Reshaping a minibinder against a coral Myb-like protein

The target was a Myb-like domain-containing protein from the coral family Acroporidae, and the sequence used may be only one domain of it.

Target sequence: MAPFRWPEARHELALAKEVAQHSPEKPDEWNAVAKRLGKAFSTDSCSVELKGRGCREKMDRILTKYKEEDMKGLKRSGTEEEFTEIQQLCEDILVYRRDMIEIRKIEKESRMKKDQEDKRKGEEMRQAAVERLAKRRSDAGTSGGATCDVSSSGSDEETPSKGNI

Starting binder, 71 residues: SLAKIIDIFERYIDDAGSFAAQGFLRILQRYQRNGRYSSRRAIRRFKRRLERYRDDDNPNKREFAREVIAL

Here is the predicted structure of the unmutated complex.
């Protein structure tokens, strides 16, 4: 059976509508697009079966054509009122793809900054613990000869038998 | 679609500070300027959901919510 060749403008328009609406990215999302379009294009006399990869590659070709026309400075068919639906859908899809790239950058930067802050807080906690320990050793050395025995009452009740160990 | 983008932004508002909010605000401003009905409707729904942050104790969440609501 020959592969589906997108013979009519309505087929390309339907693909662009699906992509603009659902924004497929993962293979299973593209397969869902292909399944819906296969059903939509099939008739009682002609069964159409599409693959997600085929839909993705076709959409990429449509977008490449759209970009090439824009790069050459070709006007759309006159005024904005003559702007075609598929050309507008192509613009929407390209804008979405660019925005998703930006979002992924923001996510990566946010994780990096969160990790740096968590590192900094952990270091501050460790340093504070070191300083508390050093202060306890200094206080014990400074006052140990005079007051440690008197304050040992707290240690009597601490029996490490509970040892949280 | 813009709905997917908005869902990502909502997750980051609950967990993220002002850094992520500024990047997301720039993206929303572009969609608002686009003028498309579906984008404006999605942004309108997002504004309604952000009302809970209008007086949030976190000043960065409060500022972001107020800026989006004002779009």
């Amino acid at each position: 059976m020959a592969p589906f060749r997108w013979p009519e403008a309505r087929h390309e328009l339907a693909l662009a509508k699906e992509v603009a609406q659902h924004s497929p990215e993962k293979p299973d999302e593209w397969n869902a697009v292909a399944k819906r379009l296969g059903k939509a294009f099939s008739t009682d006399s002609c069964s159409v079966e599409l693959k997600g990869r085929g839909c993705r590659e076709k959409m990429d070709r449509i977008l490449t054509k759209y970009k090439e026309e824009d790069m050459k400075g070709l006007k759309r068919s006159g005024t904005e009122e003559e702007f075609t639906e598929i050309q507008q859908l192509c613009e929407d899809i390209l804008v979405y793809r660019r925005d998703m790239i930006e979002i992924r950058k923001i996510e990566k930067e946010s994780r990096m900054k969160k990790d740096q802050e968590d590192k900094r807080k952990g270091e501050e906690m460790r340093q504070a613990a070191v300083e508390r320990l050093a202060k306890r050793r200094s206080d014990a050395g400074t006052s140990g000869g005079a007051t440690c025995d008197v304050s040992s009452s707290g240690s009597d009740e601490e029996t490490p038998s509970k040892g949280n160990i | 679609s813009l709905a997917k983008i908005i869902d990502i932004f909502e997750r980051y508002i609950d967990d993220a500070g002002s850094f992520a909010a500024q990047g997301f605000l720039r993206i929303l401003q572009r969609y608002q300027r686009n003028g498309r009905y579906s984008s404006r409707r999605a942004i309108r729904r997002f504004k309604r959901r952000l009302e809970r942050y209008r007086d949030d104790d976190n000043p960065n969440k409060r500022e972001f919510a107020r800026e989006v609501i004002a779009l």

The site lay mainly along a helical stretch of the target from Gln88 to Lys114, where the hydrophobic Tyr96, Met100, Ile103 and Ile106 sat among acidic and basic side chains. A second patch ran from Ala20 to Glu29. The binder faced this surface with its first two helices. All structures and outcomes here were computed, and no binding was measured. Each round was compared with the reference, the best design up to that point.

Round 1. R30S replaced an arginine in the binder's second helix that formed a salt bridge with target Asp99 while lying near the like-charged Arg98. Predicted binding was weaker, and the substitution was dropped. Ser30 made no lasting contact, which suggests that the salt bridge was worth more than any repulsion cost.

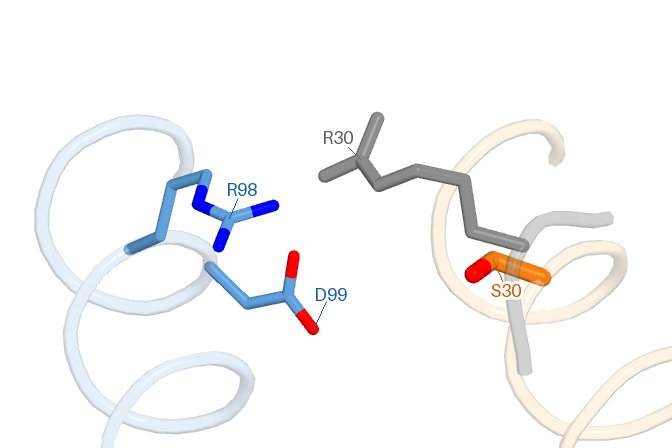
R30S near target Arg98 and Asp99, with the old side chain gray, the new one orange and target residues blue. In every panel, a dashed line is a polar contact in that particular model; the text goes by what most predictions agree on, which may be fewer bonds.

Round 2. S1W changed the binder's first residue, which only grazed target Ala20, Gln21, Ser23 and Tyr96. Predicted binding fell sharply, so Ser1 stayed. The variant could not be placed reliably on the target. A large indole ring may not fit where the two parts of the site meet.

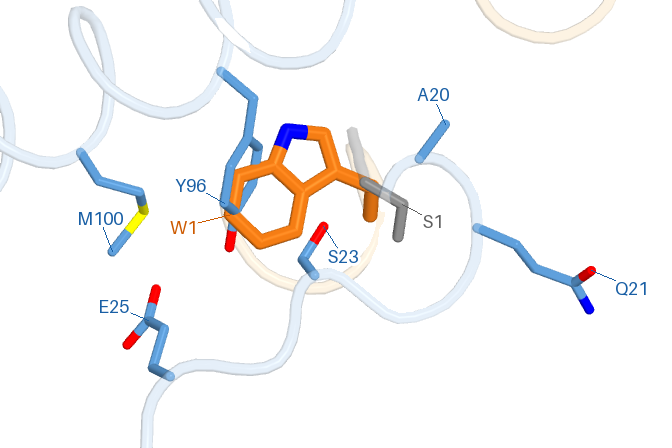
S1W overlaid on the reference pose, near target Ala20, Gln21, Ser23 and Tyr96.

Round 3. F9M and Y12N removed two aromatic rings from the binder's first helix. Phe9 had rested on target Ile103, and Tyr12 on Glu107 and Ser110. The pair strengthened predicted binding and became the reference. Met9 still met Ile103, while Asn12 lay against Glu107 and hydrogen-bonded to it. Binder Asp15 also gained a backbone hydrogen bond to target Ser110 and contact with Lys114. Slimmer side chains may have let the helix settle better, but neither substitution could be credited alone.

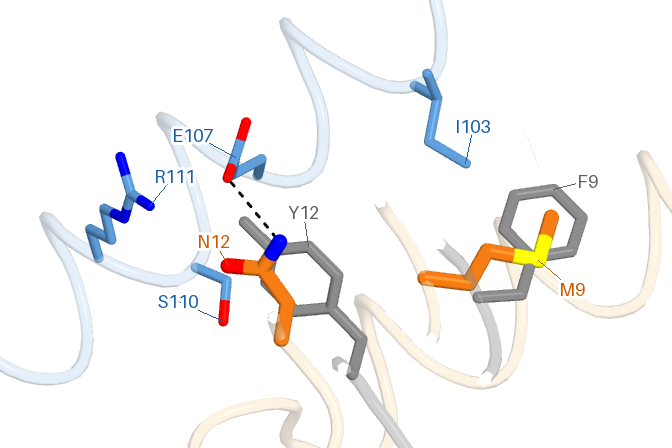
F9M and Y12N with target Ile103, Glu107, Ser110 and Arg111.

Round 4. F24L and R30M both altered the second helix, where Phe24 covered target Ile103 and Ile106 and Arg30 paired with Asp99. Predicted binding was much weaker, and both were discarded. No dependable pose emerged. Losing the salt bridge probably contributed, as in round 1, and leucine may have covered the isoleucines less well.

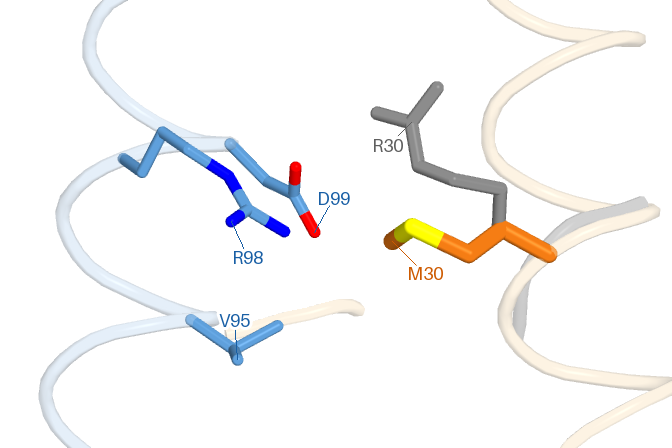
R30M overlaid on the reference pose, beside target Val95, Arg98 and Asp99.

Round 5. G23R added a side chain to the second helix, where glycine had only brushed target Ile106. Predicted binding grew stronger, and Arg23 joined the reference. It lay across Ile106 and formed salt bridges with Glu102 and Glu109. These gains apparently outweighed the nearby positive charge of target Lys105 and the loss of the hydrogen bond from binder Asp15 to Ser110.

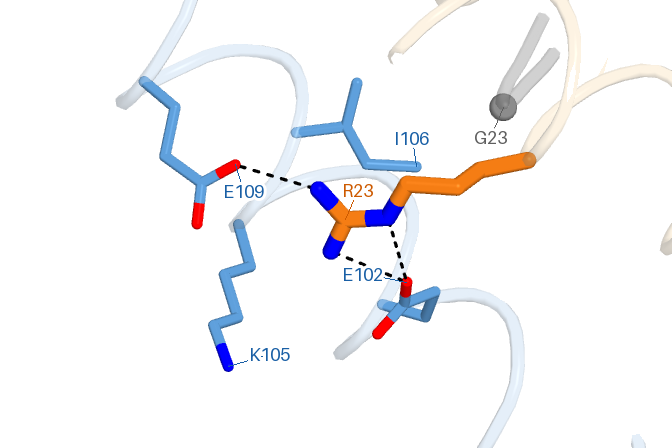
G23R among target Glu102, Lys105, Ile106 and Glu109.

Round 6. I27E exchanged a binder isoleucine that sat against target Asp99, Glu102 and Ile103. The result was far weaker predicted binding, and the reference stood. The variant had no reliable pose. Glutamate would put a negative charge beside two acids while removing a hydrophobic contact, a likely double penalty.

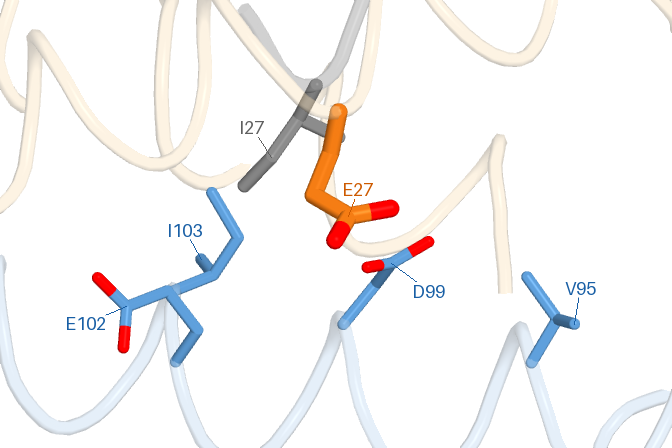
I27E overlaid on the reference pose, with target Val95, Asp99, Glu102 and Ile103.

Round 7. K4Y replaced a first-helix lysine that hydrogen-bonded to the backbone of target Ser23 and formed a salt bridge with Glu29. Predicted binding weakened, so Lys4 was retained. Tyr4 reached target Met100 but made neither polar link, and binder Ile5 lost contact with Asp99. The new packing seemed a poor trade for a charged anchor on the second patch.

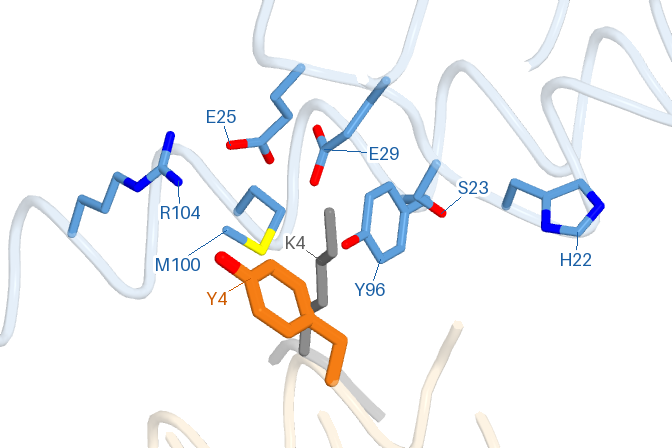
K4Y with target residues including Ser23, Glu29 and Met100.

Round 8. G17D changed a glycine in the loop between the binder's first two helices, which had no consistent contact with the target. Stronger binding was predicted, and the variant became the reference. Asp17 formed a salt bridge with target Lys113. The gain probably came from adding a charge pair at the edge of the site without giving up a contact.

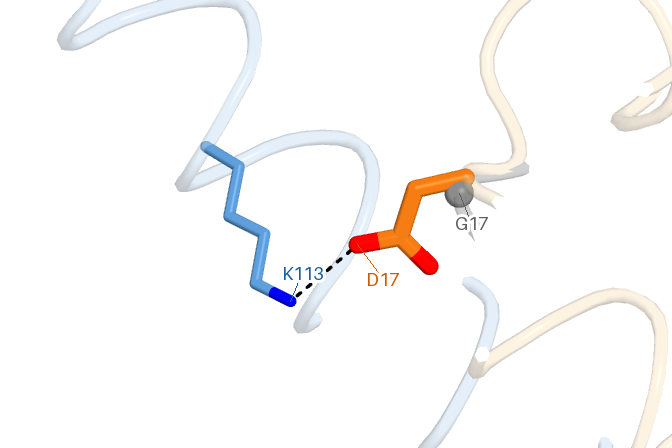
G17D beside target Lys113.

Round 9. N12W and R23Y introduced two aromatic rings. Binder Asn12 had hydrogen-bonded to target Glu107, and Arg23 had bridged Glu102 and Glu109 over Ile106. Together they weakened predicted binding, and neither was kept. Trp12 touched Glu107 and hydrogen-bonded to Ser110, while Tyr23 leaned on Glu102 and Ile106. Both arginine salt bridges vanished, as did the binder's Asp17 bridge and its contacts from Ile5 to Asp99 and Met9 to Ile103. The lost charge pairs were a plausible cause, though the blame could not be divided.

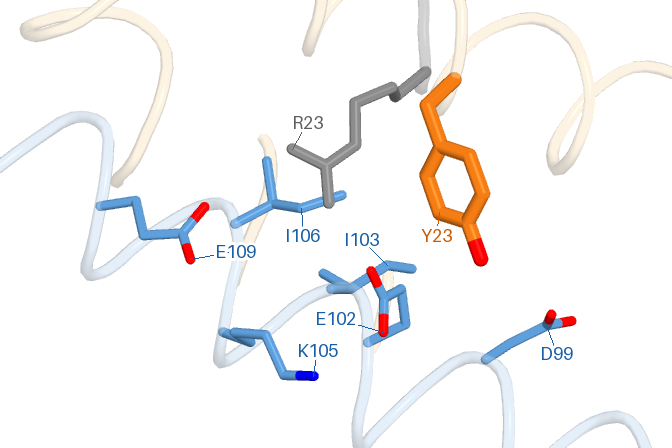
R23Y with target residues including Glu102, Ile106 and Glu109.

Round 10. N12I swapped the binder's hydrogen-bonding partner for target Glu107 for a hydrophobic residue. Predicted binding was essentially unchanged, and Asn12 stayed. Ile12 nestled against Ile106 and Glu107. Elsewhere, binder Lys4 gained a hydrogen bond to the backbone of His22, and Ile8 lost contact with Glu107. The asparagine's hydrogen bond thus appeared replaceable by packing.

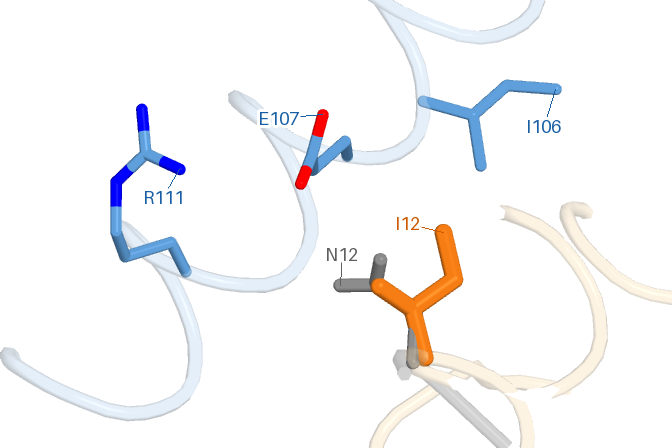
N12I near target Ile106, Glu107 and Arg111.

Round 11. R23G restored the binder's original glycine, removing the side chain that engaged target Glu102, Ile106 and Glu109. Predicted binding became weaker, so the arginine remained. Gly23 scarcely reached Ile106, and binder Ile8 lost contact with Arg104. The reversal supported the reading of round 5, that the arginine itself was useful.

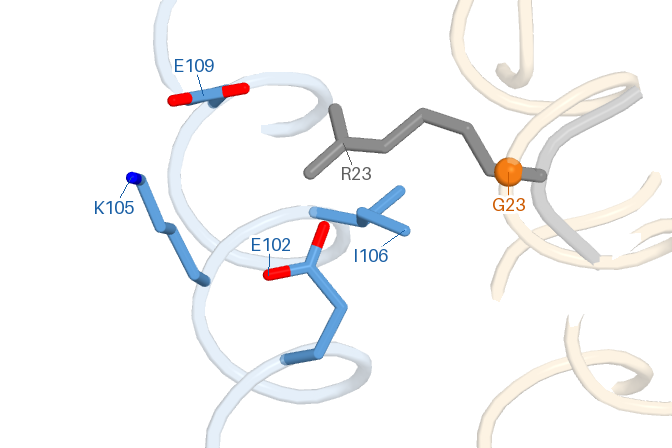
R23G among target Glu102, Lys105, Ile106 and Glu109.

Round 12. F24L and R30F changed the binder's phenylalanine on target Ile103 and Ile106 and its arginine at Asp99. Much weaker binding was predicted, and the pair was rejected. As in round 4, no trustworthy pose was found. The two rounds shared Leu24 and the loss of the Arg30 charge, so either or both could have been responsible.

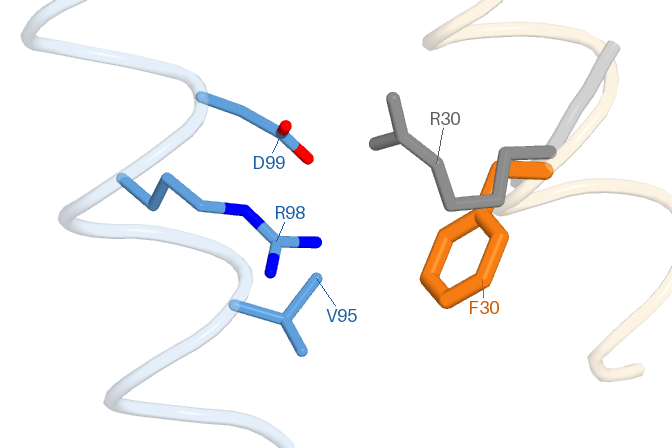
R30F overlaid on the reference pose, beside target Val95, Arg98 and Asp99.

Round 13. D15G removed a side chain at the end of the binder's first helix that rested against target Lys114. Predicted binding held about level, and the reference kept Asp15. Gly15 had no persistent contact, suggesting that this peripheral touch contributed little.

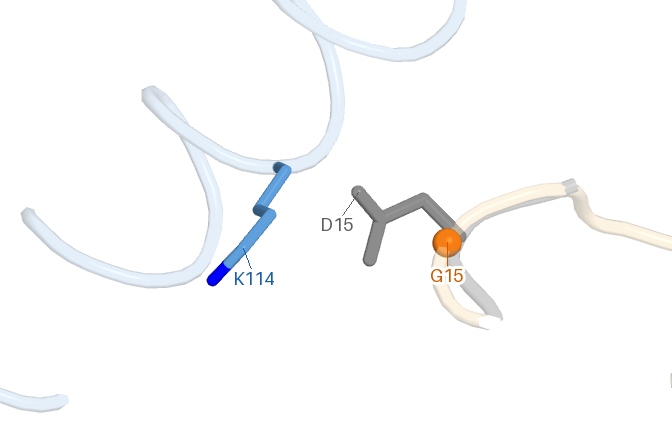
D15G near target Lys114.

Round 14. Y31K replaced a second-helix tyrosine that both lay against target Asp99 and hydrogen-bonded to it. Binding was predicted to be weaker, and Tyr31 was retained. Lys31 did form a salt bridge with Asp99, and binder Ile27 gained contact with Glu102, but Ile5 lost Asp99 and Met100. The ring may have supported the surrounding packing in a way that a flexible lysine could not.

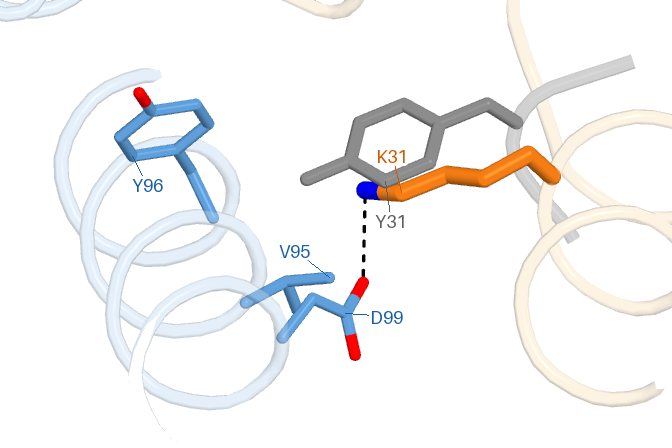
Y31K with target Val95, Tyr96 and Asp99.

Round 15. R11N changed a first-helix arginine that only skimmed target Glu107. Predicted binding stayed about the same, leaving the reference as it was. Asn11 made no regular contact, and binder Asn12 shifted its hydrogen bond from Glu107 to Ser110. Position 11 seemed to lie outside the working interface.

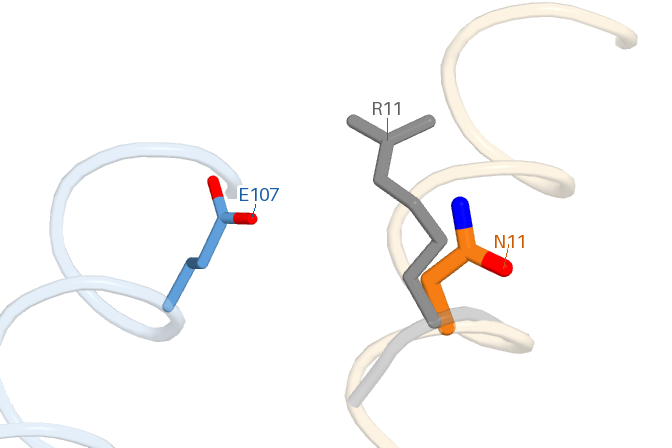
R11N near target Glu107.

Round 16. I5Y and F24M altered two hydrophobic binder residues. Ile5 had touched target Tyr96, Asp99, Met100 and Ile103, and Phe24 had covered Ile103 and Ile106. Predicted binding dropped steeply, and both were discarded. Tyr5 kept those neighbors and added hydrogen bonds to the backbone of Tyr96 and Met100, while Met24 held only Ile106. Binder Lys4 gained Met100 and Ile27 gained Glu102, but Ile8 lost Met100 and Arg104, and Asn12 lost its hydrogen bond. Disturbed central packing may have outweighed the new bonds, though neither substitution was tested alone.

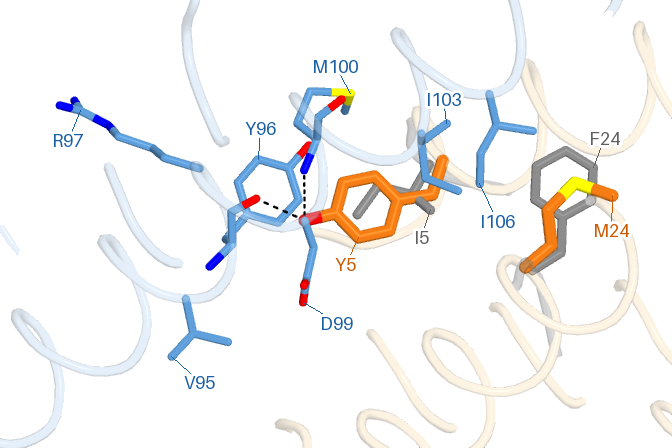
I5Y and F24M with target residues including Tyr96, Asp99, Met100, Ile103 and Ile106.

The best design was the reference from round 8, carrying F9M, Y12N, G17D and G23R. Its predicted binding was far stronger than that of the starting binder, and its interface was modelled with confidence.

Final binder: SLAKIIDIMERNIDDADSFAAQRFLRILQRYQRNGRYSSRRAIRRFKRRLERYRDDDNPNKREFAREVIAL

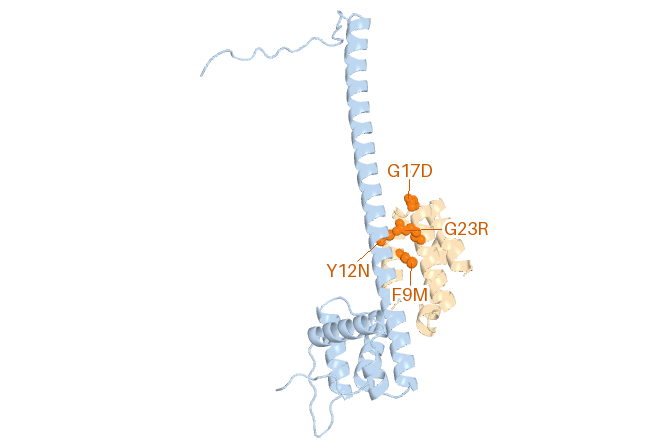
The final complex, with the target pale blue, the binder pale orange and the side chains that differ from the start as orange spheres.

The predictions favored a hydrophobic center surrounded by matched charges. Binder Ile5, Ile8, Met9 and Phe24 covered the strip formed by target Tyr96, Met100, Ile103 and Ile106, with Ile27 alongside. Every variant that replaced Phe24 fared much worse, although each also carried a second substitution. Around this center, the predictions favored Lys4 for target Glu29, Arg23 for Glu102 and Glu109, Arg30 and Tyr31 for Asp99, and Asp17 for Lys113. Binder Arg36 also paired with Asp92 but was never varied. Position 12 accepted asparagine or isoleucine, and positions 11 and 15 tolerated smaller side chains. The changes to avoid, by these predictions, were a bulky ring at position 1, an acid at position 27, lysine in place of Tyr31, and trading the salt bridges at positions 4, 23 or 30 for neutral side chains.